The target is the transcriptional regulatory protein AfsQ1 from Pseudobythopirellula maris, or possibly one domain of it.

Target sequence: MTTKLASSNELVFVDDDEMEVMLIRQYLERSQIENKLLAFGSGEELLEHLSAITDAADGHPSLLLIDVRMPSMDGFEVTEAVRRLPNYDELPPIIMFSNSDNPADIARSKEVGADEYVIKPTDGPAYIEFLNSLVPEG

Our starting minibinder, 77 residues long: SPEPEREARLAIAILREMKEGFKKNPKMKKALEVAYLLLEDYEEALAKGEKVSEDTFEVAMALYRHYQRQRAREAGR

In silico complex, binder last:
Amino acid sequence: MTTKLASSNELVFVDDDEMEVMLIRQYLERSQIENKLLAFGSGEELLEHLSAITDAADGHPSLLLIDVRMPSMDGFEVTEAVRRLPNYDELPPIIMFSNSDNPADIARSKEVGADEYVIKPTDGPAYIEFLNSLVPEG
Amino acid sequence: SPEPEREARLAIAILREMKEGFKKNPKMKKALEVAYLLLEDYEEALAKGEKVSEDTFEVAMALYRHYQRQRAREAGR
Repeated sequence: MTTKLASSNELVFVDDDEMEVMLIRQYLERSQIENKLLAFGSGEELLEHLSAITDAADGHPSLLLIDVRMPSMDGFEVTEAVRRLPNYDELPPIIMFSNSDNPADIARSKEVGADEYVIKPTDGPAYIEFLNSLVPEG
Repeated sequence: SPEPEREARLAIAILREMKEGFKKNPKMKKALEVAYLLLEDYEEALAKGEKVSEDTFEVAMALYRHYQRQRAREAGR
């Protein structure tokens, strides 16, 4: 079961590595995703953004794609903090996006409220295929 | 030549130079991939006589700033 974009609202990507942000922007351009991208370099920036949304039911991002290893707040801490915000306990969908296949990390992602844990694709076609898998079925 | 063609040719030349610099350093694998993707976009724009998208241009500028920072670091500063 692959987690899907929940609306036409922005797809959010959180990763402190500016190369990862550049990569996802380029792969999105080549994908079937039409949602606009919002990228944040830190969990703190993401939480500030989400806290400013006055109508969370209509203003939720379509999906959060959160890197695991980041300075200050890691992806587990970010996910847990998002799920504690008012009206964020179940939405938007959260995918943790990681280079690690460690079972402990996968289990911890579920404990903090992520909907799915995805290992970062290693090549362009696989990356685009992953992005296309987020598009809701007709 | 039209302004979009001149802009694309300049961007392609700069991207090719950065690509060669990135190939020399295994730690620059992601940057190299970004450079290849950007070249694809600028070469298409050149063929069509069009400007690249604003998003593509912003990525190109970000990659160039990254390249400049790496060069400064390698120079021992």

The site is a mostly helical stretch of the target from Asp17 to Arg30, where Met19, Met22, Leu23 and Tyr27 sit among charged and polar neighbours. The binder meets it with its second and third helices. Every structure and outcome here is a computational prediction, untested by experiment. Each trial edits the current lead, initially our starting design, and is compared with it.

## Trial 1: positions 33, 40 and 69

In silico, the E33M, E40L, R69Q variant's affinity declines sharply. In the current lead, binder Glu33 hydrogen-bonds to target Tyr27, while Glu40 and Arg69 form salt bridges with target Arg30 and Glu18. All three charges go at once, and the variant has no reliable placement, so we cannot apportion the blame.

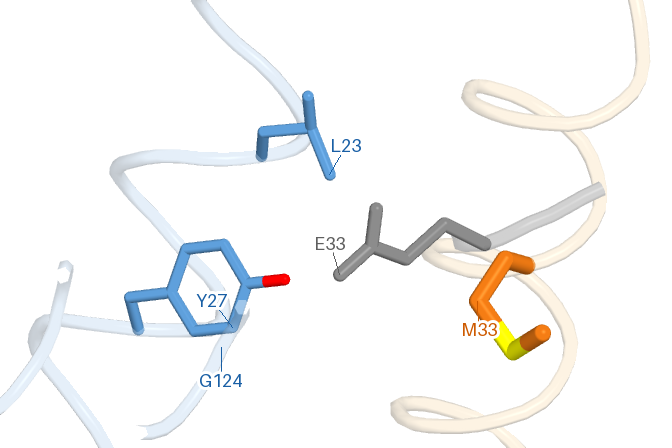
E33M near target Leu23 and Tyr27, with the old side chain gray, the new one orange and target residues blue. Each close-up shows one of several predicted models, with close polar atoms joined by dashes; some don't hold up in repeat predictions, and the text doesn't count them.

## Trial 2: position 40

The model suggests that E40D leaves affinity about where it was. On helix 2, the shorter aspartate only grazes target Arg30, where glutamate made a salt bridge. That bridge seems dispensable here. We keep Glu40.

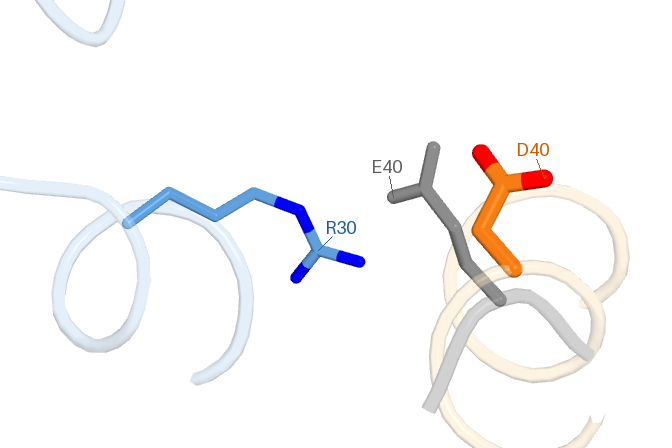
E40D with target Arg30.

## Trial 3: positions 33, 37 and 41

Here we model E33L, L37Q and D41E, which appear to impair binding severely. Binder Leu37 originally rests against target Gln26, Tyr27 and Arg30, flanked by Glu33 at Tyr27 and Asp41 at Arg30. The variant sits differently, and none of the replacements holds a contact. Making the leucine polar may contribute, but it is not tested alone.

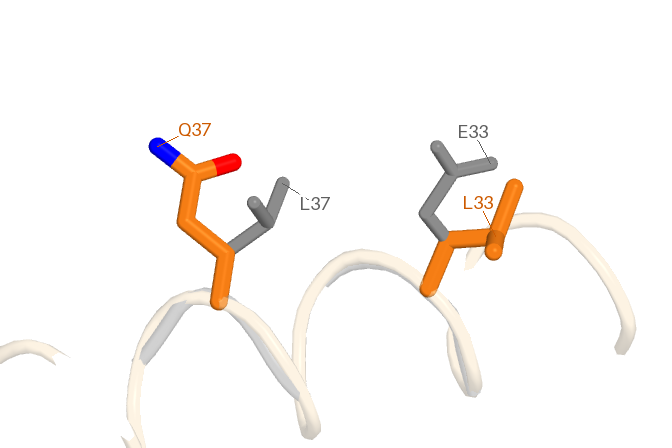
Close-up of binder edits L37Q and E33L.

## Trial 4: position 41

Variant D41M is predicted to be strongly affinity-lowering. Binder Asp41 pairs with target Arg30 but lies near the like-charged Glu29. Methionine removes both interactions and simply leans on Arg30. The binder shifts, and its Thr56 and Leu63 lose target Glu29 and Met19, respectively. A long, nonpolar side chain seems ill suited to this charged spot.

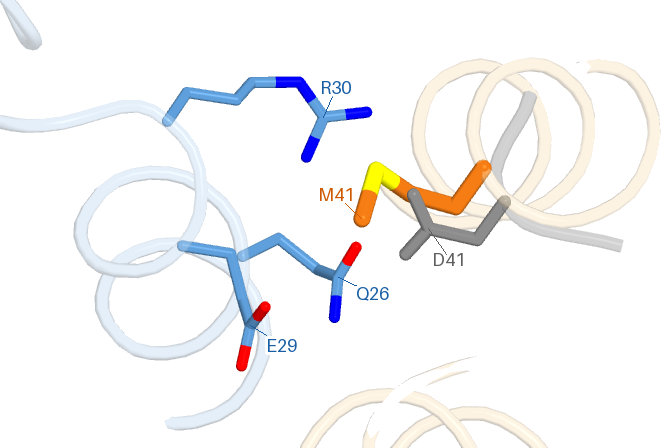
D41M with target Gln26, Glu29 and Arg30.

## Trial 5: positions 37 and 62

With L37F and A62K, computed affinity falls far below the current lead's, and no dependable binding arrangement emerges. Phenylalanine may crowd the space binder Leu37 fills, while lysine brings bulk and charge to where Ala62 touches target Met22. Either could be responsible.

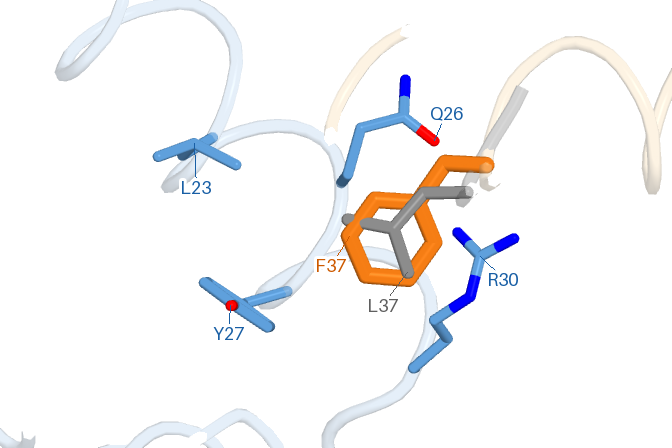
L37F with target Leu23, Gln26, Tyr27 and Arg30.

## Trial 6: positions 40 and 66

The model suggests that E40Q with H66F leaves affinity higher than before. Binder Gln40 trades a salt bridge for a hydrogen bond to target Arg30. On helix 3, Phe66 gives up histidine's hydrogen bond to target Glu18 but stays against Met19. An aromatic ring suits methionine, though we cannot separate the two edits. Both enter the current lead.

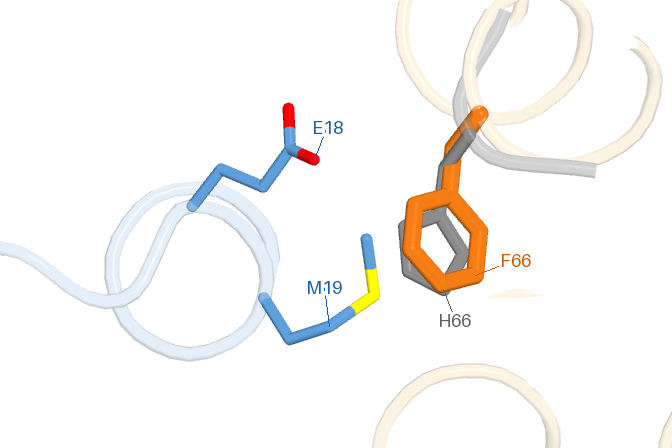
H66F with target Glu18 and Met19.

## Trial 7: positions 59, 66 and 69

Next come V59A, F66K and R69H, which appear to weaken modelled binding greatly. The variant finds no convincing placement. Alanine offers less surface to target Met22 and Arg25, lysine puts charge by Met19, and histidine is unlikely to preserve the salt bridge with Glu18. Any of these could hurt helix 3's hold.

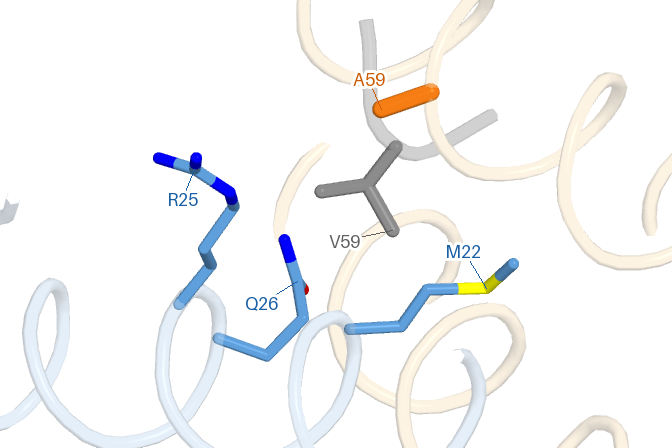
V59A with target Met22, Arg25 and Gln26.

## Trial 8: positions 30, 33 and 66

The K30L, E33K, F66K variant is predicted to lower affinity drastically. Binder Lys30 does two jobs: its charge pairs with target Asp17 and Glu20, and its carbon chain lies against Met19 and Leu23. Leucine cannot do the first. The new lysines also replace the partners of target Tyr27 and Met19, and the complex is too uncertain to single out a cause.

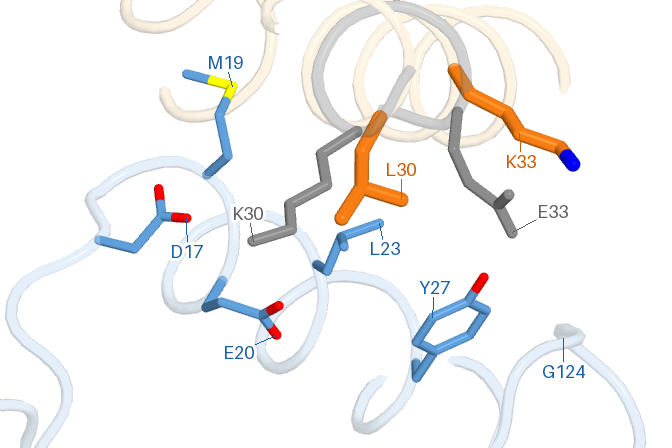
K30L and E33K with target Asp17, Met19, Glu20, Leu23 and Tyr27.

## Trial 9: positions 38, 40 and 63

In silico, L38N, Q40R and L63F bring a steep decline in affinity. Binder Asn38 hydrogen-bonds to target Gln26, which leucine nestled against. Arg40 loses target Arg30, perhaps through repulsion. Phe63 reaches beyond target Met19 and Met22 to Leu23 and Gln26, but the binder shifts and its Lys30 loses the salt bridge with Asp17. New contacts evidently need not make up for displaced ones.

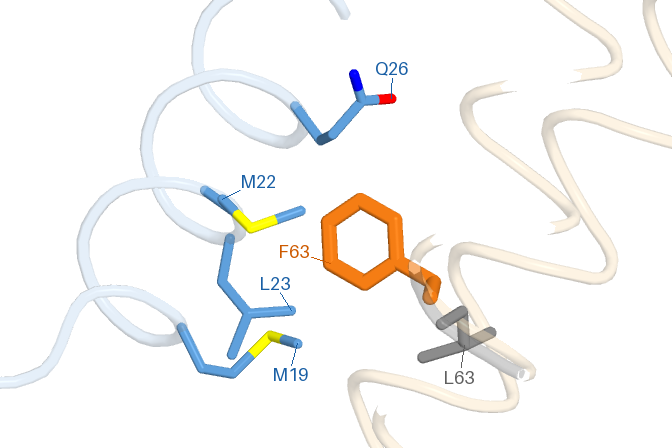
L63F with target Met19, Met22, Leu23 and Gln26.

## Trial 10: positions 37, 38 and 59

The model suggests that L37A, L38H and V59Y leave affinity much lower, with no trustworthy structure for the complex. Alanine may leave a gap by target Tyr27, histidine changes the surface facing Gln26, and tyrosine may be too large beside Met22 and Arg25. Their separate effects are unknown.

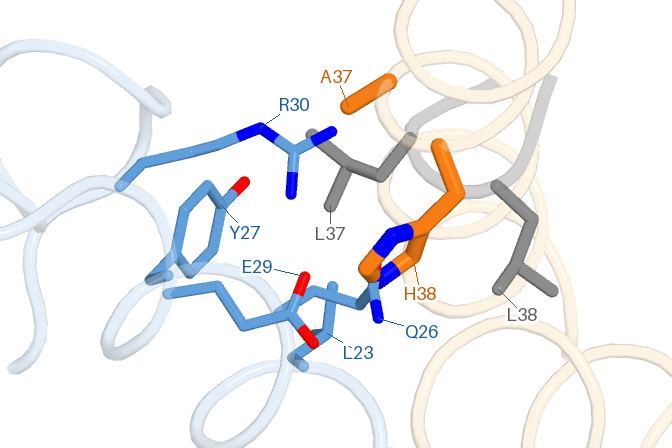
L37A and L38H with target Gln26, Tyr27 and Arg30.

## Trial 11: positions 25, 40 and 41

Modelled together, N25D, Q40E and D41S appear to impair binding. Binder Glu40 restores a salt bridge with target Arg30, and Ser41 hydrogen-bonds to it in place of aspartate's bridge. Binder Asp55 and Thr56 gain bonds to target Arg25 and Gln26, while loop position 25 has no lasting contact before or after. These contacts do not explain the decline.

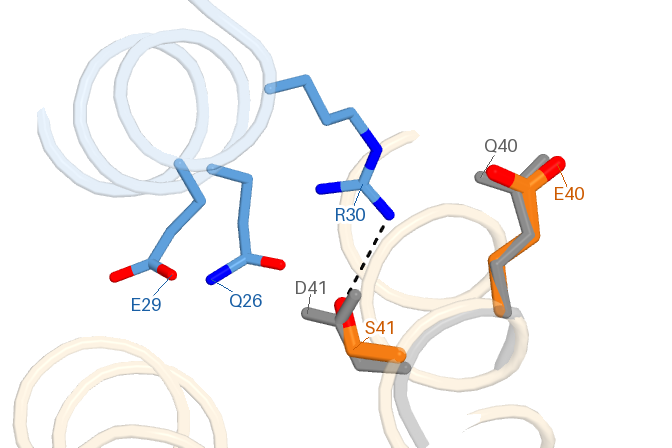
D41S and Q40E with target Gln26, Glu29 and Arg30.

## Trial 12: positions 30, 33 and 56

Variant K30R, E33N, T56V is expected to be heavily affinity-lowering. The binder's new Arg30 keeps target Glu20 but loses Asp17, reaching toward Asn99, Lys120 and Pro121. Asn33 leaves target Tyr27 for the backbone of Thr122, and Val56 touches target Met22 instead of bonding to Glu29. The binder has slid, its Leu37 losing target Gln26 and the bond to Arg30, and the new arrangement seems a poorer fit.

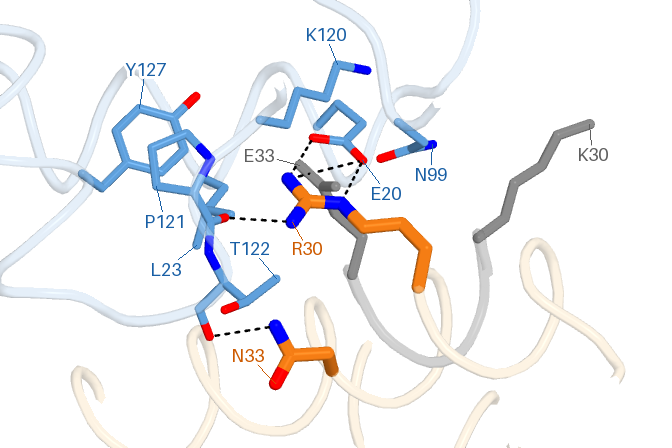
K30R and E33N with target Glu20, Asn99, Lys120, Pro121 and Thr122.

## Trial 13: positions 33 and 66

For E33S with F66L, computed affinity drops far below the current lead's. The binder docks differently, with neither new residue steadily touching the target. Serine is probably too short to reach target Tyr27, and leucine may cover Met19 less well than a ring, but neither edit is isolated.

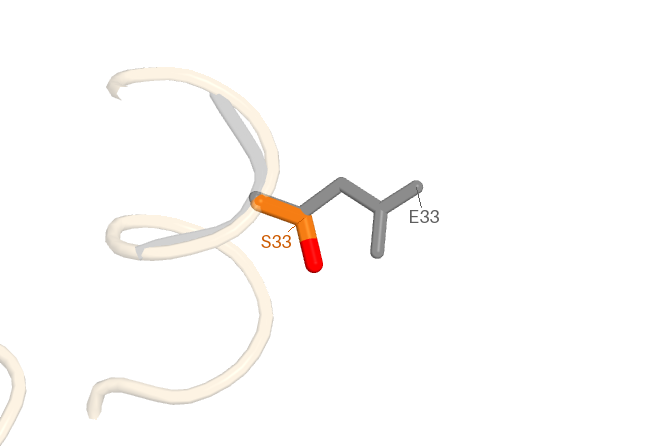
Close-up of binder edit E33S.

## Trial 14: position 55

The model suggests that D55T raises affinity. On helix 3, Asp55 has no persistent contact, whereas threonine settles against target Arg25 and Glu29. Binder Val59 gains target Gln26, and Asp41 is no longer close to Glu29, although Thr56 loses its hydrogen bond there. A compact, neutral side chain probably fits better beside that glutamate. Thr55 joins the current lead.

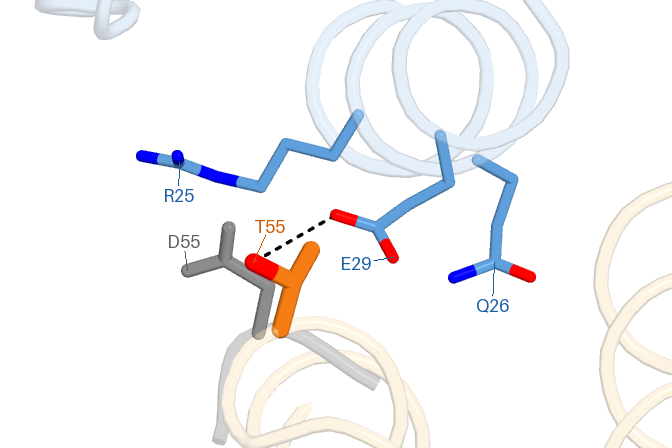
D55T with target Arg25, Gln26 and Glu29.

## Trial 15: position 20

What we model now is E20R, and it appears to impair binding severely, leaving the binder without a reliable placement. The binder's own Glu20, on helix 1, has no regular contact with the target, so the interface offers no explanation. Reversing its charge might disturb the binder's fold.

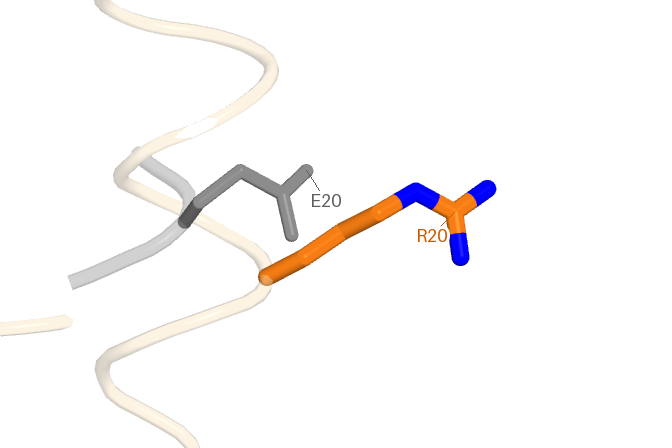
Close-up of binder edit E20R.

## Trial 16: position 37

Variant L37I is predicted to lower affinity greatly. Isoleucine still touches target Gln26 and Tyr27, but loses both leucine's packing against target Arg30 and the backbone hydrogen bond to it. Binder Gln40 lets go of that arginine too. The two side chains are isomers, so shape appears to matter here beyond hydrophobicity.

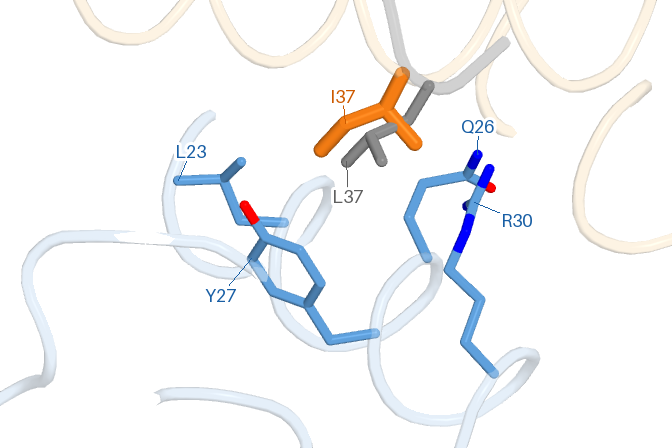
L37I with target Leu23, Gln26, Tyr27 and Arg30.

## Trial 17: positions 40, 41 and 57

In silico, the Q40E, D41S, F57R variant's affinity improves on the current lead's. Binder Glu40 goes from a hydrogen bond to a salt bridge with target Arg30, and Ser41 does the reverse. Position 57 makes no steady contact either way, but binder Thr56 and Glu58 gain bonds to target Gln26 and Arg25. Trial 11 has the same edits at 40 and 41 and fares worse, so context seems to matter: here Thr55 and Arg57 are present, and N25D is absent. We keep all three edits.

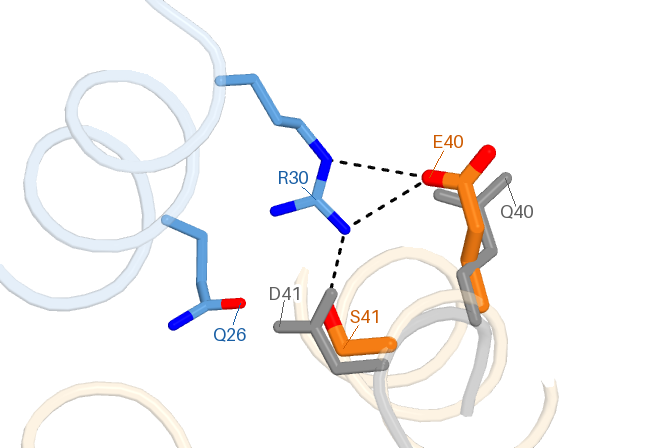
D41S and Q40E with target Gln26 and Arg30.

## What the predictions favor

The best design comes from trial 17 and differs from the start by D41S, D55T, F57R and H66F, with position 40 back at glutamate. Its interface is modelled with confidence, and its predicted binding is far better than the start's.

Final sequence: SPEPEREARLAIAILREMKEGFKKNPKMKKALEVAYLLLESYEEALAKGEKVSETTREVAMALYRFYQRQRAREAGR

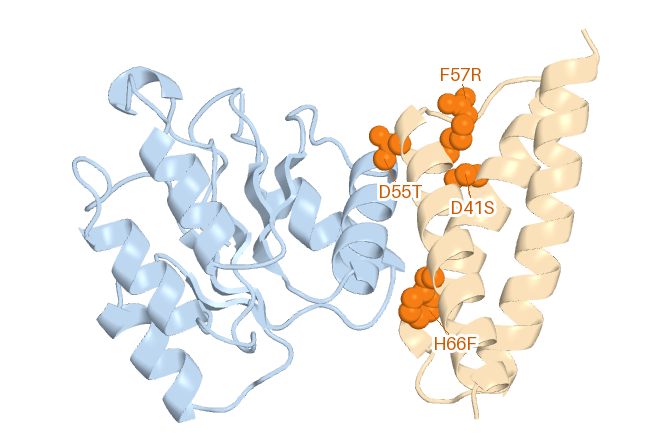
The final complex, with the target pale blue, the binder pale orange and side chains that differ from the start as orange spheres.

The predictions favor a nonpolar core of binder Val34, Val59, Ala62, Leu63 and Phe66 over target Met19, Met22 and Leu23. They also favor leucine at binder position 37, fitted against target Gln26, Tyr27 and Arg30, with Leu38 alongside.

Around that core, the favored design pairs binder Lys30 with target Asp17 and Glu20, Glu33 with Tyr27, Glu58 with Arg25, and Arg69 with Glu18, although none of these binder residues is edited alone. Target Arg30 accepts an acid or amide at binder position 40 and aspartate or serine at 41, while a small, neutral threonine suits 55.

The predictions argue against isoleucine at binder position 37, methionine at 41 and arginine at 20. More tentatively, they discourage replacing Lys30 or Glu33, resizing the core side chains or putting charge among them.